The target is the addiction module toxin RelE from Bifidobacterium eulemuris.

Target sequence: MVEVRFTPEFSADLARLSRWRVDYAREVRDVVADFLATDGCVPDSYGPHVLNKPGGCYNGCVEFHMGDDDVLVLYWRGRGFVRMVRICSHAELSACRFGVEWPRGDSANK

Starting minibinder: MKEELAERVVDKVFRVLFENFDSEIIFGLAEFMEELAKYGSDPEAAYKELKKAFKKNGVEFPEELEDFFKRLLQ

Folding the sequences together gives this model.
């Protein structure tokens, strides 16, 4: 078992995600319980990789995504623990700016 | 520090929620999850609002959280 830690930023991100797409918020909760808390990592189908962009925020975190939509989950892998860091869009991560509502990043709402 | 207290409260509450409750209950408390980061530096307010949220959703307040807040509010 792997200890899972949470942050105020992740809490707010999960809440705003649940208001927009509760199905994605539910999947995030399930991924934490089924994979992160047990294995400390996620299946390859979620596309996990370590952030390392020059000038980027959250470098060193692992990023993975939900399906085909623009929902990224960030966690830090420590020794014997993971820390849930953020849930955001690609645009938010690139800008390093995070809003109080889920950015309506699908083409219909921008 | 206020920041450290907020992190401790959020971490403890989320760990208890994720360990003990199904998604339907957790996200039925979603309004409170958004507020939790705000109240983390004021554990008395966090305790009060969290108890209200559990009562509103018909869920008994977990003993583990009761004990946690008791220690913080001593």
């Amino acid at each position: 078992m792997v200890e899972v830690r949470f942050t105020p930023e992740f809490s707010a991100d999960l809440a705003r995600l649940s208001r927009w797409r509760v199905d994605y918020a539910r999947e995030v909760r399930d991924v934490v319980a089924d994979f992160l808390a047990t294995d400390g990592c996620v299946p390859d189908s979620y596309g996990p990789h370590v952030l390392n962009k020059p000038g980027g925020c959250y470098n060193g975190c692992v990023e993975f995504h939900m399906g085909d939509d623009d929902v990224l989950v960030l966690y830090w892998r420590g020794r014997g623990f993971v820390r849930m860091v953020r849930i955001c869009s690609h645009a938010e991560l690139s800008a390093c700016r995070f809003g109080v509502e889920w950015p309506r990043g699908d083409s219909a709402n921008k | 520090m206020k920041e450290e207290l907020a992190e401790r409260v959020v971490d403890k509450v989320f760990r208890v929620l994720f360990e003990n409750f199904d998604s339907e209950i957790i996200f039925g408390l979603a309004e409170f999850m958004e507020e939790l980061a705000k109240y983390g530096s004021d554990p008395e307010a966090a305790y009060k609002e969290l108890k209200k949220a559990f009562k509103k959703n018909g869920v008994e307040f977990p003993e583990e959280l009761e004990d946690f807040f008791k220690r913080l509010l001593q």

All structures and binding outcomes here are computed predictions, not measurements.

Does mutating the binder's valine 10 to threonine compromise recognition of the target? No, predicted recognition is about the same. Similar in size to valine, this first-helix threonine keeps the target's Thr7 and Pro8 and adds Phe6, while binder Glu7 leaves Pro8. The starting design remains the template for the next mutant.

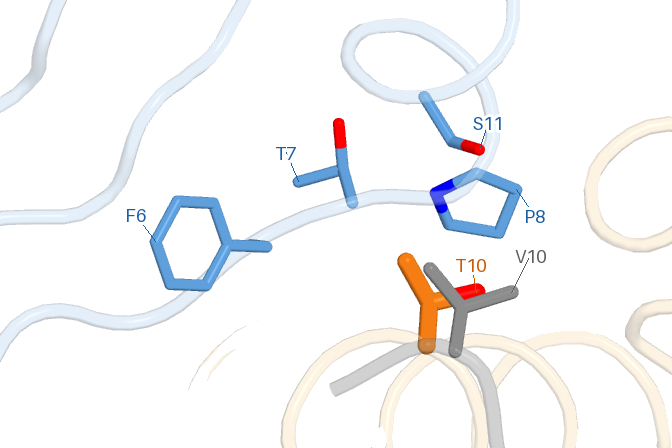
Valine 10 to threonine near target Phe6, Thr7 and Pro8, with the old side chain gray, the new one orange and target residues blue. Each close-up shows one of several predicted models, with close polar atoms joined by dashes; a bond that most other predictions lack is treated as absent in the text.

Would alanine 6 to methionine, phenylalanine 18 to glutamate and alanine 37 to methionine tighten or loosen the grip? Loosen it greatly, by prediction. The mutant cannot be placed reliably and is dropped. In the template, Phe18 lies against the target's Phe6, Leu14, Arg29 and Val32. A charge may suit that largely oily patch poorly, though the methionines could also crowd target Pro8.

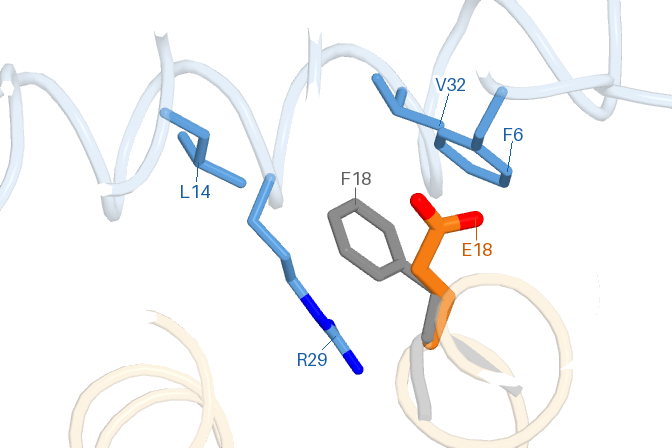
Phenylalanine 18 to glutamate, overlaid on the earlier pose near target Phe6, Leu14, Arg29 and Val32.

Are valine 10 to phenylalanine, methionine 33 to alanine and glutamate 34 to aspartate together beneficial, detrimental or neutral? Strongly detrimental, the prediction says. No dependable complex emerges, and the template stays. Added bulk by target Pro8, lost packing against Ala15 or a shorter reach to Arg19 could each be responsible.

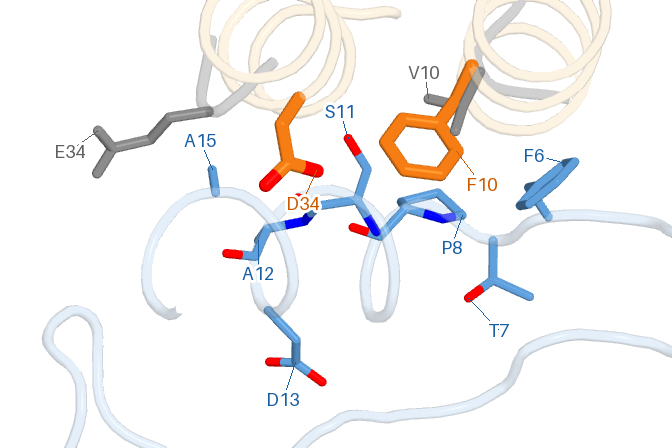
Valine 10 to phenylalanine and glutamate 34 to aspartate, overlaid on the earlier pose near target Phe6, Pro8 and Ala15.

Is binding better after aspartate 11 to serine, phenylalanine 18 to isoleucine and methionine 33 to tyrosine, or not? Better, yes, as modelled. The binder's Ser11 preserves the hydrogen bond to the backbone of target Phe6. Ile18 keeps the target's Phe6 and Arg29 but gives up Leu14 and Val32, while Tyr33, on the second helix, gains Leu14. Binder Glu7 forms a salt bridge with target Arg83, and binder Arg15 loses its bridge to Glu3. No single mutation can be credited, and all three enter the template.

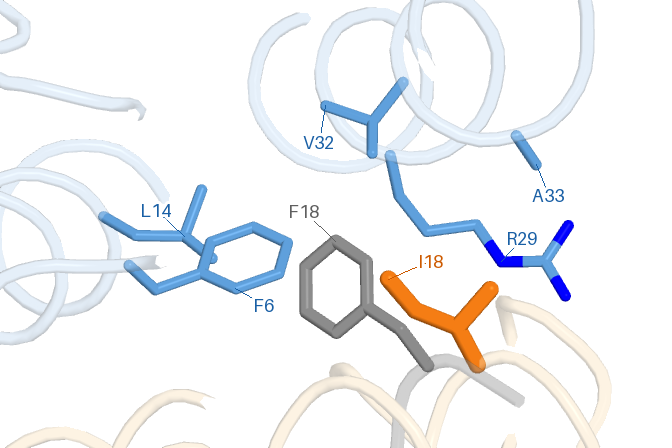
Phenylalanine 18 to isoleucine near target Phe6, Leu14, Arg29 and Val32.

Does phenylalanine 21 to leucine compromise recognition? Yes, predicted recognition suffers. This loop residue loses its backbone hydrogen bond to target Arg29, and binder Ser23 leaves target Arg26. Leucine has the same backbone, so the ring may help position the loop. Phe21 stays.

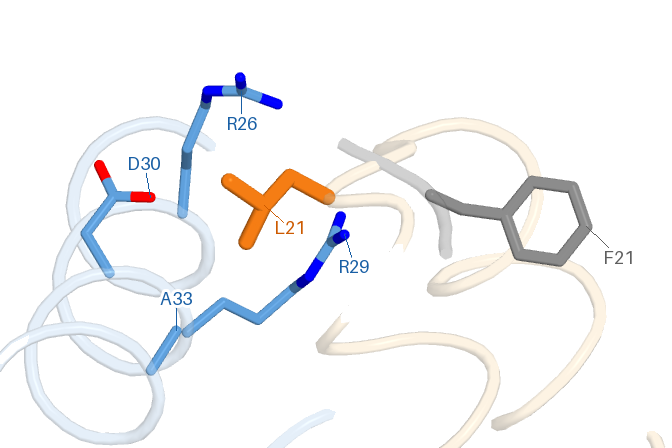
Phenylalanine 21 to leucine near target Arg26 and Arg29, with the old binder overlaid on the new pose.

Would valine 10 to threonine, phenylalanine 27 to aspartate and tyrosine 33 to phenylalanine tighten or loosen the grip? Neither, the prediction suggests. On the second helix, Asp27 gives up the target's Leu14, Ala25 and Arg29 but forms a salt bridge with Arg26, which may compensate. Phe33 keeps tyrosine's contacts, and Thr10 trades target Pro8 for Thr7. The template is unchanged.

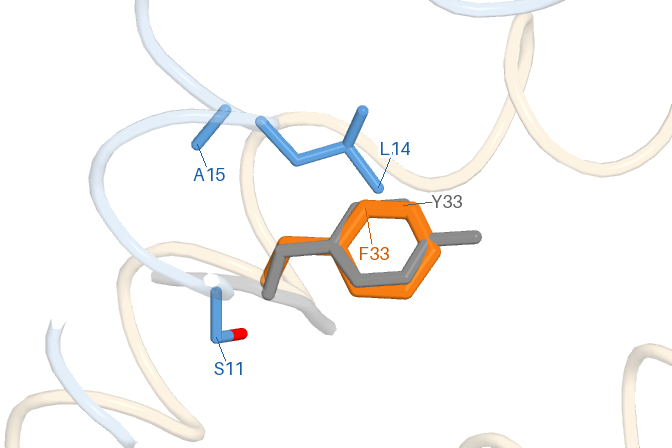
Tyrosine 33 to phenylalanine near target Ser11, Leu14 and Ala15.

Is isoleucine 26 to phenylalanine beneficial, detrimental or neutral? Beneficial, by prediction. Isoleucine meets only target Arg29, whereas the longer ring also reaches Leu14, probably burying more oily surface. Nearby, binder Ser23 gains a hydrogen bond to target Arg26, and binder Phe27 reaches Ser18. Phe26 joins the template.

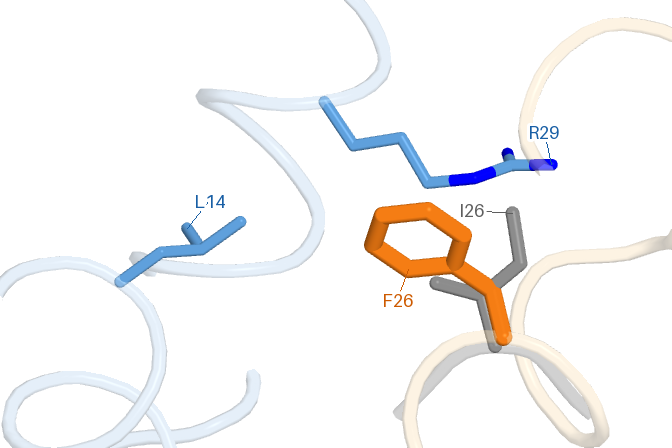
Isoleucine 26 to phenylalanine near target Leu14 and Arg29.

Is binding better after phenylalanine 14 to tryptophan, or not? Not. It is predicted to be far worse. Phe14, on the first helix, nestles among the target's Phe6, Ser11 and Leu14. Tryptophan adds contact with target Phe10 and a hydrogen bond to target Ser11, but binder Tyr33 loses its backbone bond to that serine. The larger ring may disturb a close fit, and Phe14 stays.

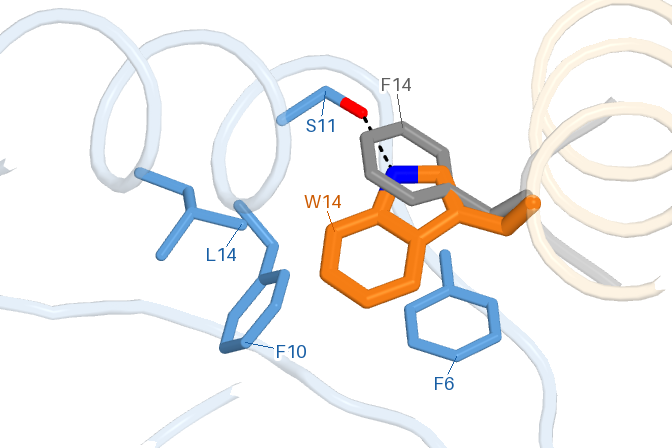
Phenylalanine 14 to tryptophan near target Phe6, Phe10, Ser11 and Leu14.

Do phenylalanine 14 to histidine and glutamate 34 to arginine compromise recognition? Yes, severely in the prediction. The smaller, polar His14 hydrogen-bonds to target Ser11 but loses Leu14. Arg34 replaces a salt bridge to target Arg19 with a nearby like charge. Either could hurt, and neither is kept.

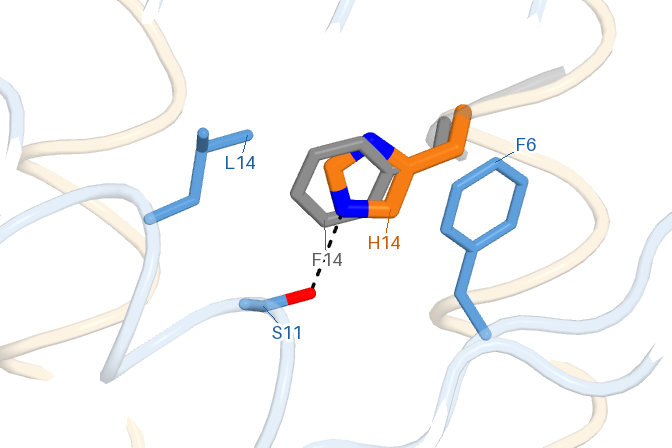
Phenylalanine 14 to histidine near target Phe6, Ser11 and Leu14.

Would serine 11 to leucine tighten or loosen the grip? Loosen it sharply, as computed. The mutant finds no reliable placement. The binder's serine sits against target Arg5 and hydrogen-bonds to the backbone of Phe6, at the edge of a strand. Leucine's side chain cannot make that bond, a likely cause, so serine stays.

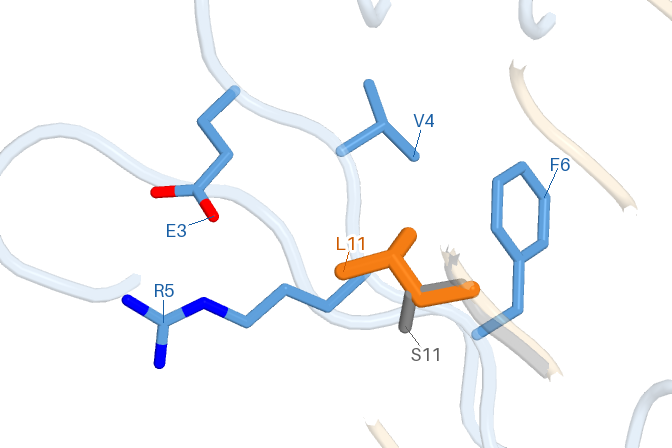
Serine 11 to leucine, overlaid on the earlier pose near target Val4, Arg5 and Phe6.

Are serine 11 to alanine and aspartate 22 to asparagine beneficial, detrimental or neutral? Highly detrimental, by prediction. The binding position is again uncertain, and the mutant is dropped. Binder Asp22, in the loop, only grazes target Arg29. Alanine is too small to crowd the strand, which points toward the missing hydroxyl, although the loop mutation may contribute.

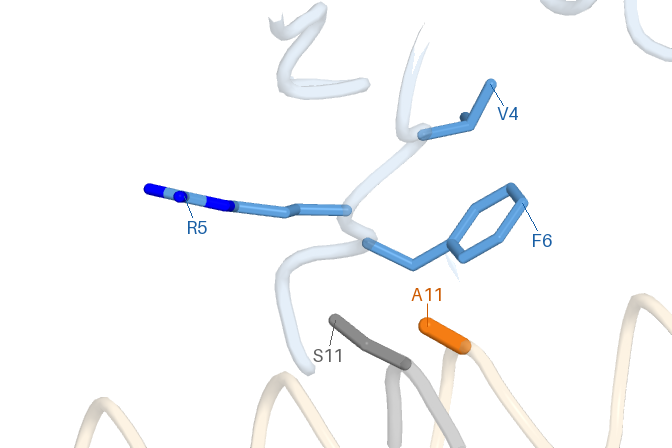
Serine 11 to alanine near target Val4, Arg5 and Phe6.

Is binding better after alanine 6 to leucine, serine 11 to phenylalanine and tyrosine 33 to leucine, or not? Not. It is expected to be much worse. With no trustworthy complex, blame cannot be divided, but binder position 11 once more lacks a side chain that can bond to the target's backbone. The template stands.

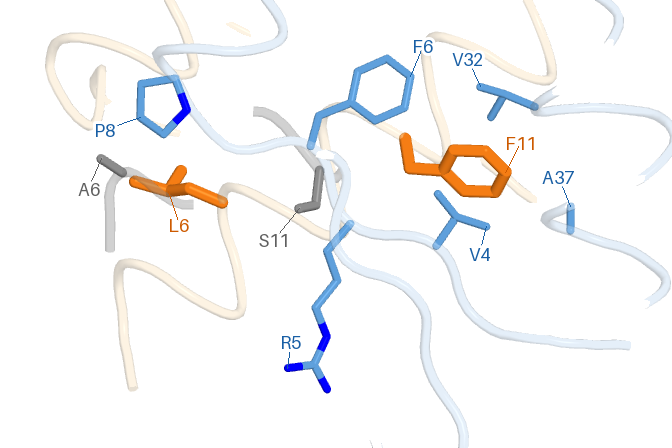
Serine 11 to phenylalanine and alanine 6 to leucine near target Arg5, Phe6 and Pro8.

Do phenylalanine 26 to valine and alanine 37 to glycine compromise recognition? Yes, modelled recognition declines. Val26 loses the target's Leu14 and Arg29, and binder Ser23 loses its bond to target Arg26. Gly37 gives up alanine's packing against target Pro8 and Ala12, and glycine can also destabilize a helix. Neither is kept.

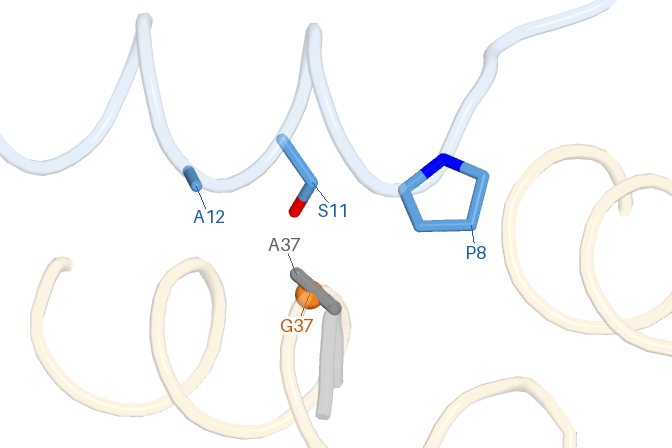
Alanine 37 to glycine near target Pro8, Ser11 and Ala12.

Would phenylalanine 21 to tyrosine and phenylalanine 26 to valine tighten or loosen the grip? Loosen it greatly, the prediction says. Val26 again makes no lasting contact, and Tyr21 lacks the backbone bond to target Arg29. An aromatic ring alone may therefore not suffice in the loop, though the effects are entangled. Both phenylalanines stay.

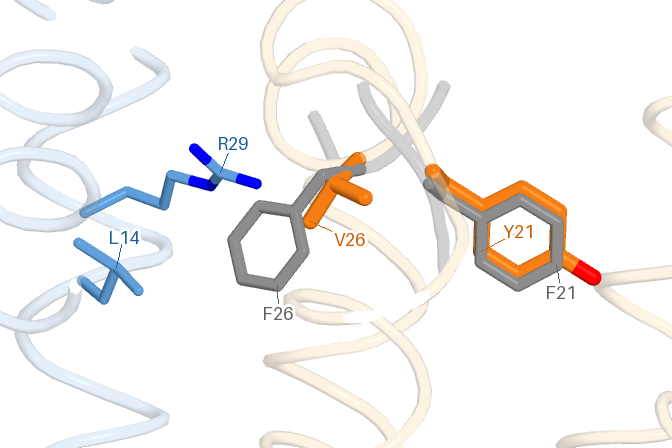
Phenylalanine 26 to valine and phenylalanine 21 to tyrosine near target Leu14 and Arg29.

Is phenylalanine 26 to arginine beneficial, detrimental or neutral? Strongly detrimental, as computed. The arginine holds no stable contact, and the binder's Phe21 and Ser23 lose their hydrogen bonds despite a new salt bridge from binder Glu24 to target Arg29. A positive charge probably fits poorly between the target's oily Leu14 and positive Arg29. Phe26 remains.

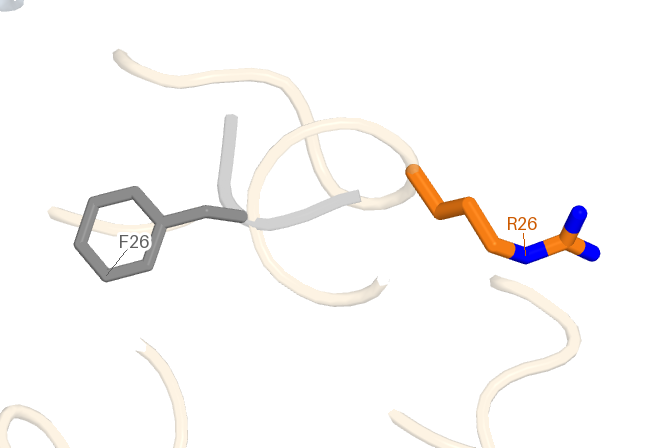
Phenylalanine 26 to arginine, with the old binder overlaid on the new pose and no target residue close enough to draw.

Is binding better after valine 10 to threonine and glutamate 31 to aspartate, or not? Better, yes, by prediction. Glu31 has no persistent partner, whereas the shorter Asp31 forms a salt bridge with target Arg19, alongside binder Glu34. Thr10 adds target Thr7, and binder Ala30 meets Ala15. Threonine alone changes little in the starting design, so aspartate is the likelier contributor, though it is never tested alone. Both enter the template.

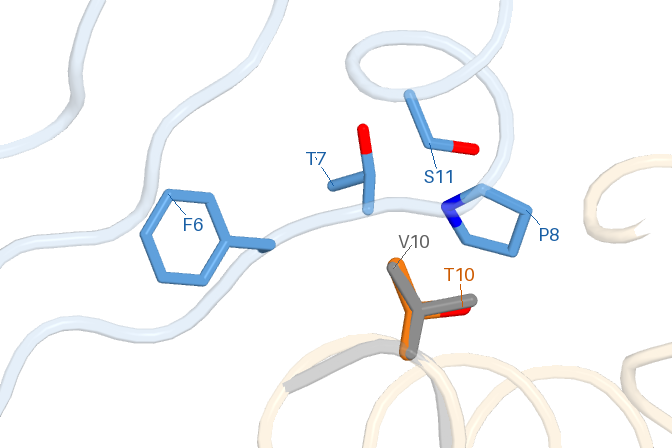
Valine 10 to threonine near target Phe6, Thr7 and Pro8.

Do glutamate 7 to glutamine, phenylalanine 14 to tryptophan and glutamate 34 to arginine compromise recognition? Yes, predicted recognition falls steeply. The mutant cannot be positioned with confidence and is dropped. It removes the acids that pair with target Arg83 and Arg19 and brings back Trp14, already unfavorable on its own.

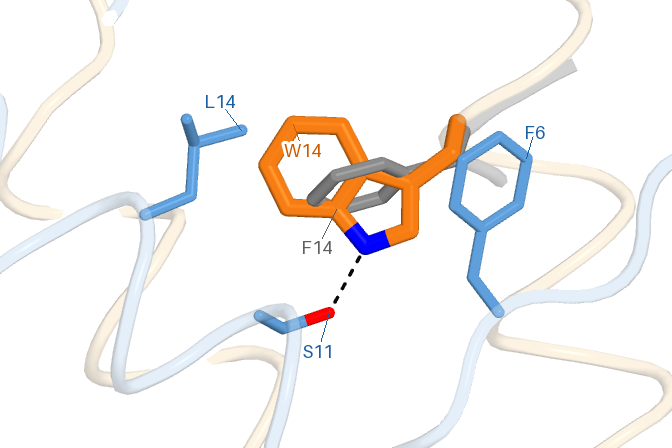
Phenylalanine 14 to tryptophan near target Phe6, Ser11 and Leu14.

Would phenylalanine 27 to leucine tighten or loosen the grip? Loosen it, as modelled. Leucine keeps the target's Val22, Ala25 and Arg26 but loses Leu14, Ser18 and Arg29, and binder Ser23 loses its hydrogen bond. It covers less surface without the salt bridge that aspartate offers, which may explain the decline. Phe27 stays.

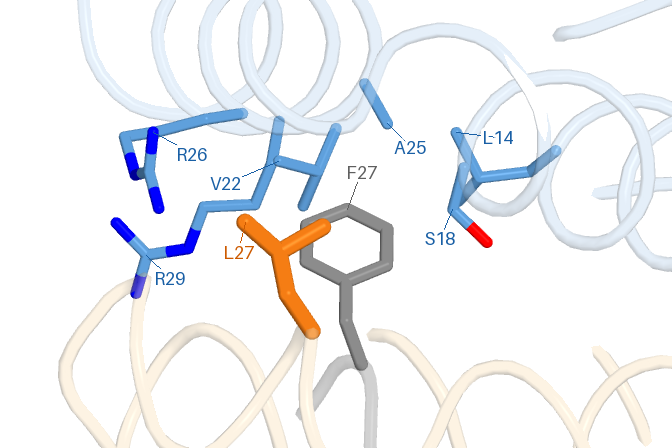
Phenylalanine 27 to leucine near target Leu14, Ser18, Val22, Ala25, Arg26 and Arg29.

The best design carries Thr10, Ser11, Ile18, Phe26, Asp31 and Tyr33. It is predicted to bind far better than the start, with a confidently modelled interface.

Final sequence: MKEELAERVTSKVFRVLIENFDSEIFFGLADFYEELAKYGSDPEAAYKELKKAFKKNGVEFPEELEDFFKRLLQ

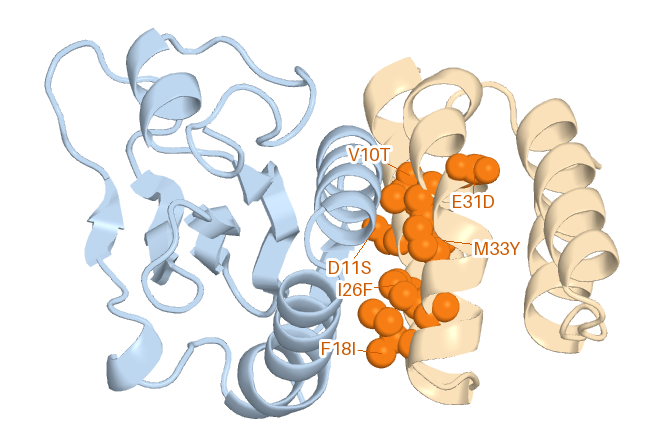
The final complex, with the target pale blue, the binder pale orange and side chains that differ from the start as orange spheres.

Against this target, the predictions favor a hydrophobic center: phenylalanines at binder positions 14, 26 and 27 around the target's Leu14, with an oily residue at 18 against its Phe6. They favor a small hydrogen-bonding side chain at binder position 11 for the backbone of target Phe6, and phenylalanine at 21, where the loop's backbone meets target Arg29. Acids at binder positions 7, 31 and 34 complement the target's Arg83 and Arg19. Binder position 10 accepts valine or threonine, and 33 appears to accept either tyrosine or phenylalanine.

The predictions disfavor nonpolar side chains at binder position 11, tryptophan at 14, leucine at 21 or 27, and arginine at 26. On evidence from combined mutations only, they also argue against histidine at 14, glutamate at 18, valine at 26 and a positive charge facing target Arg19.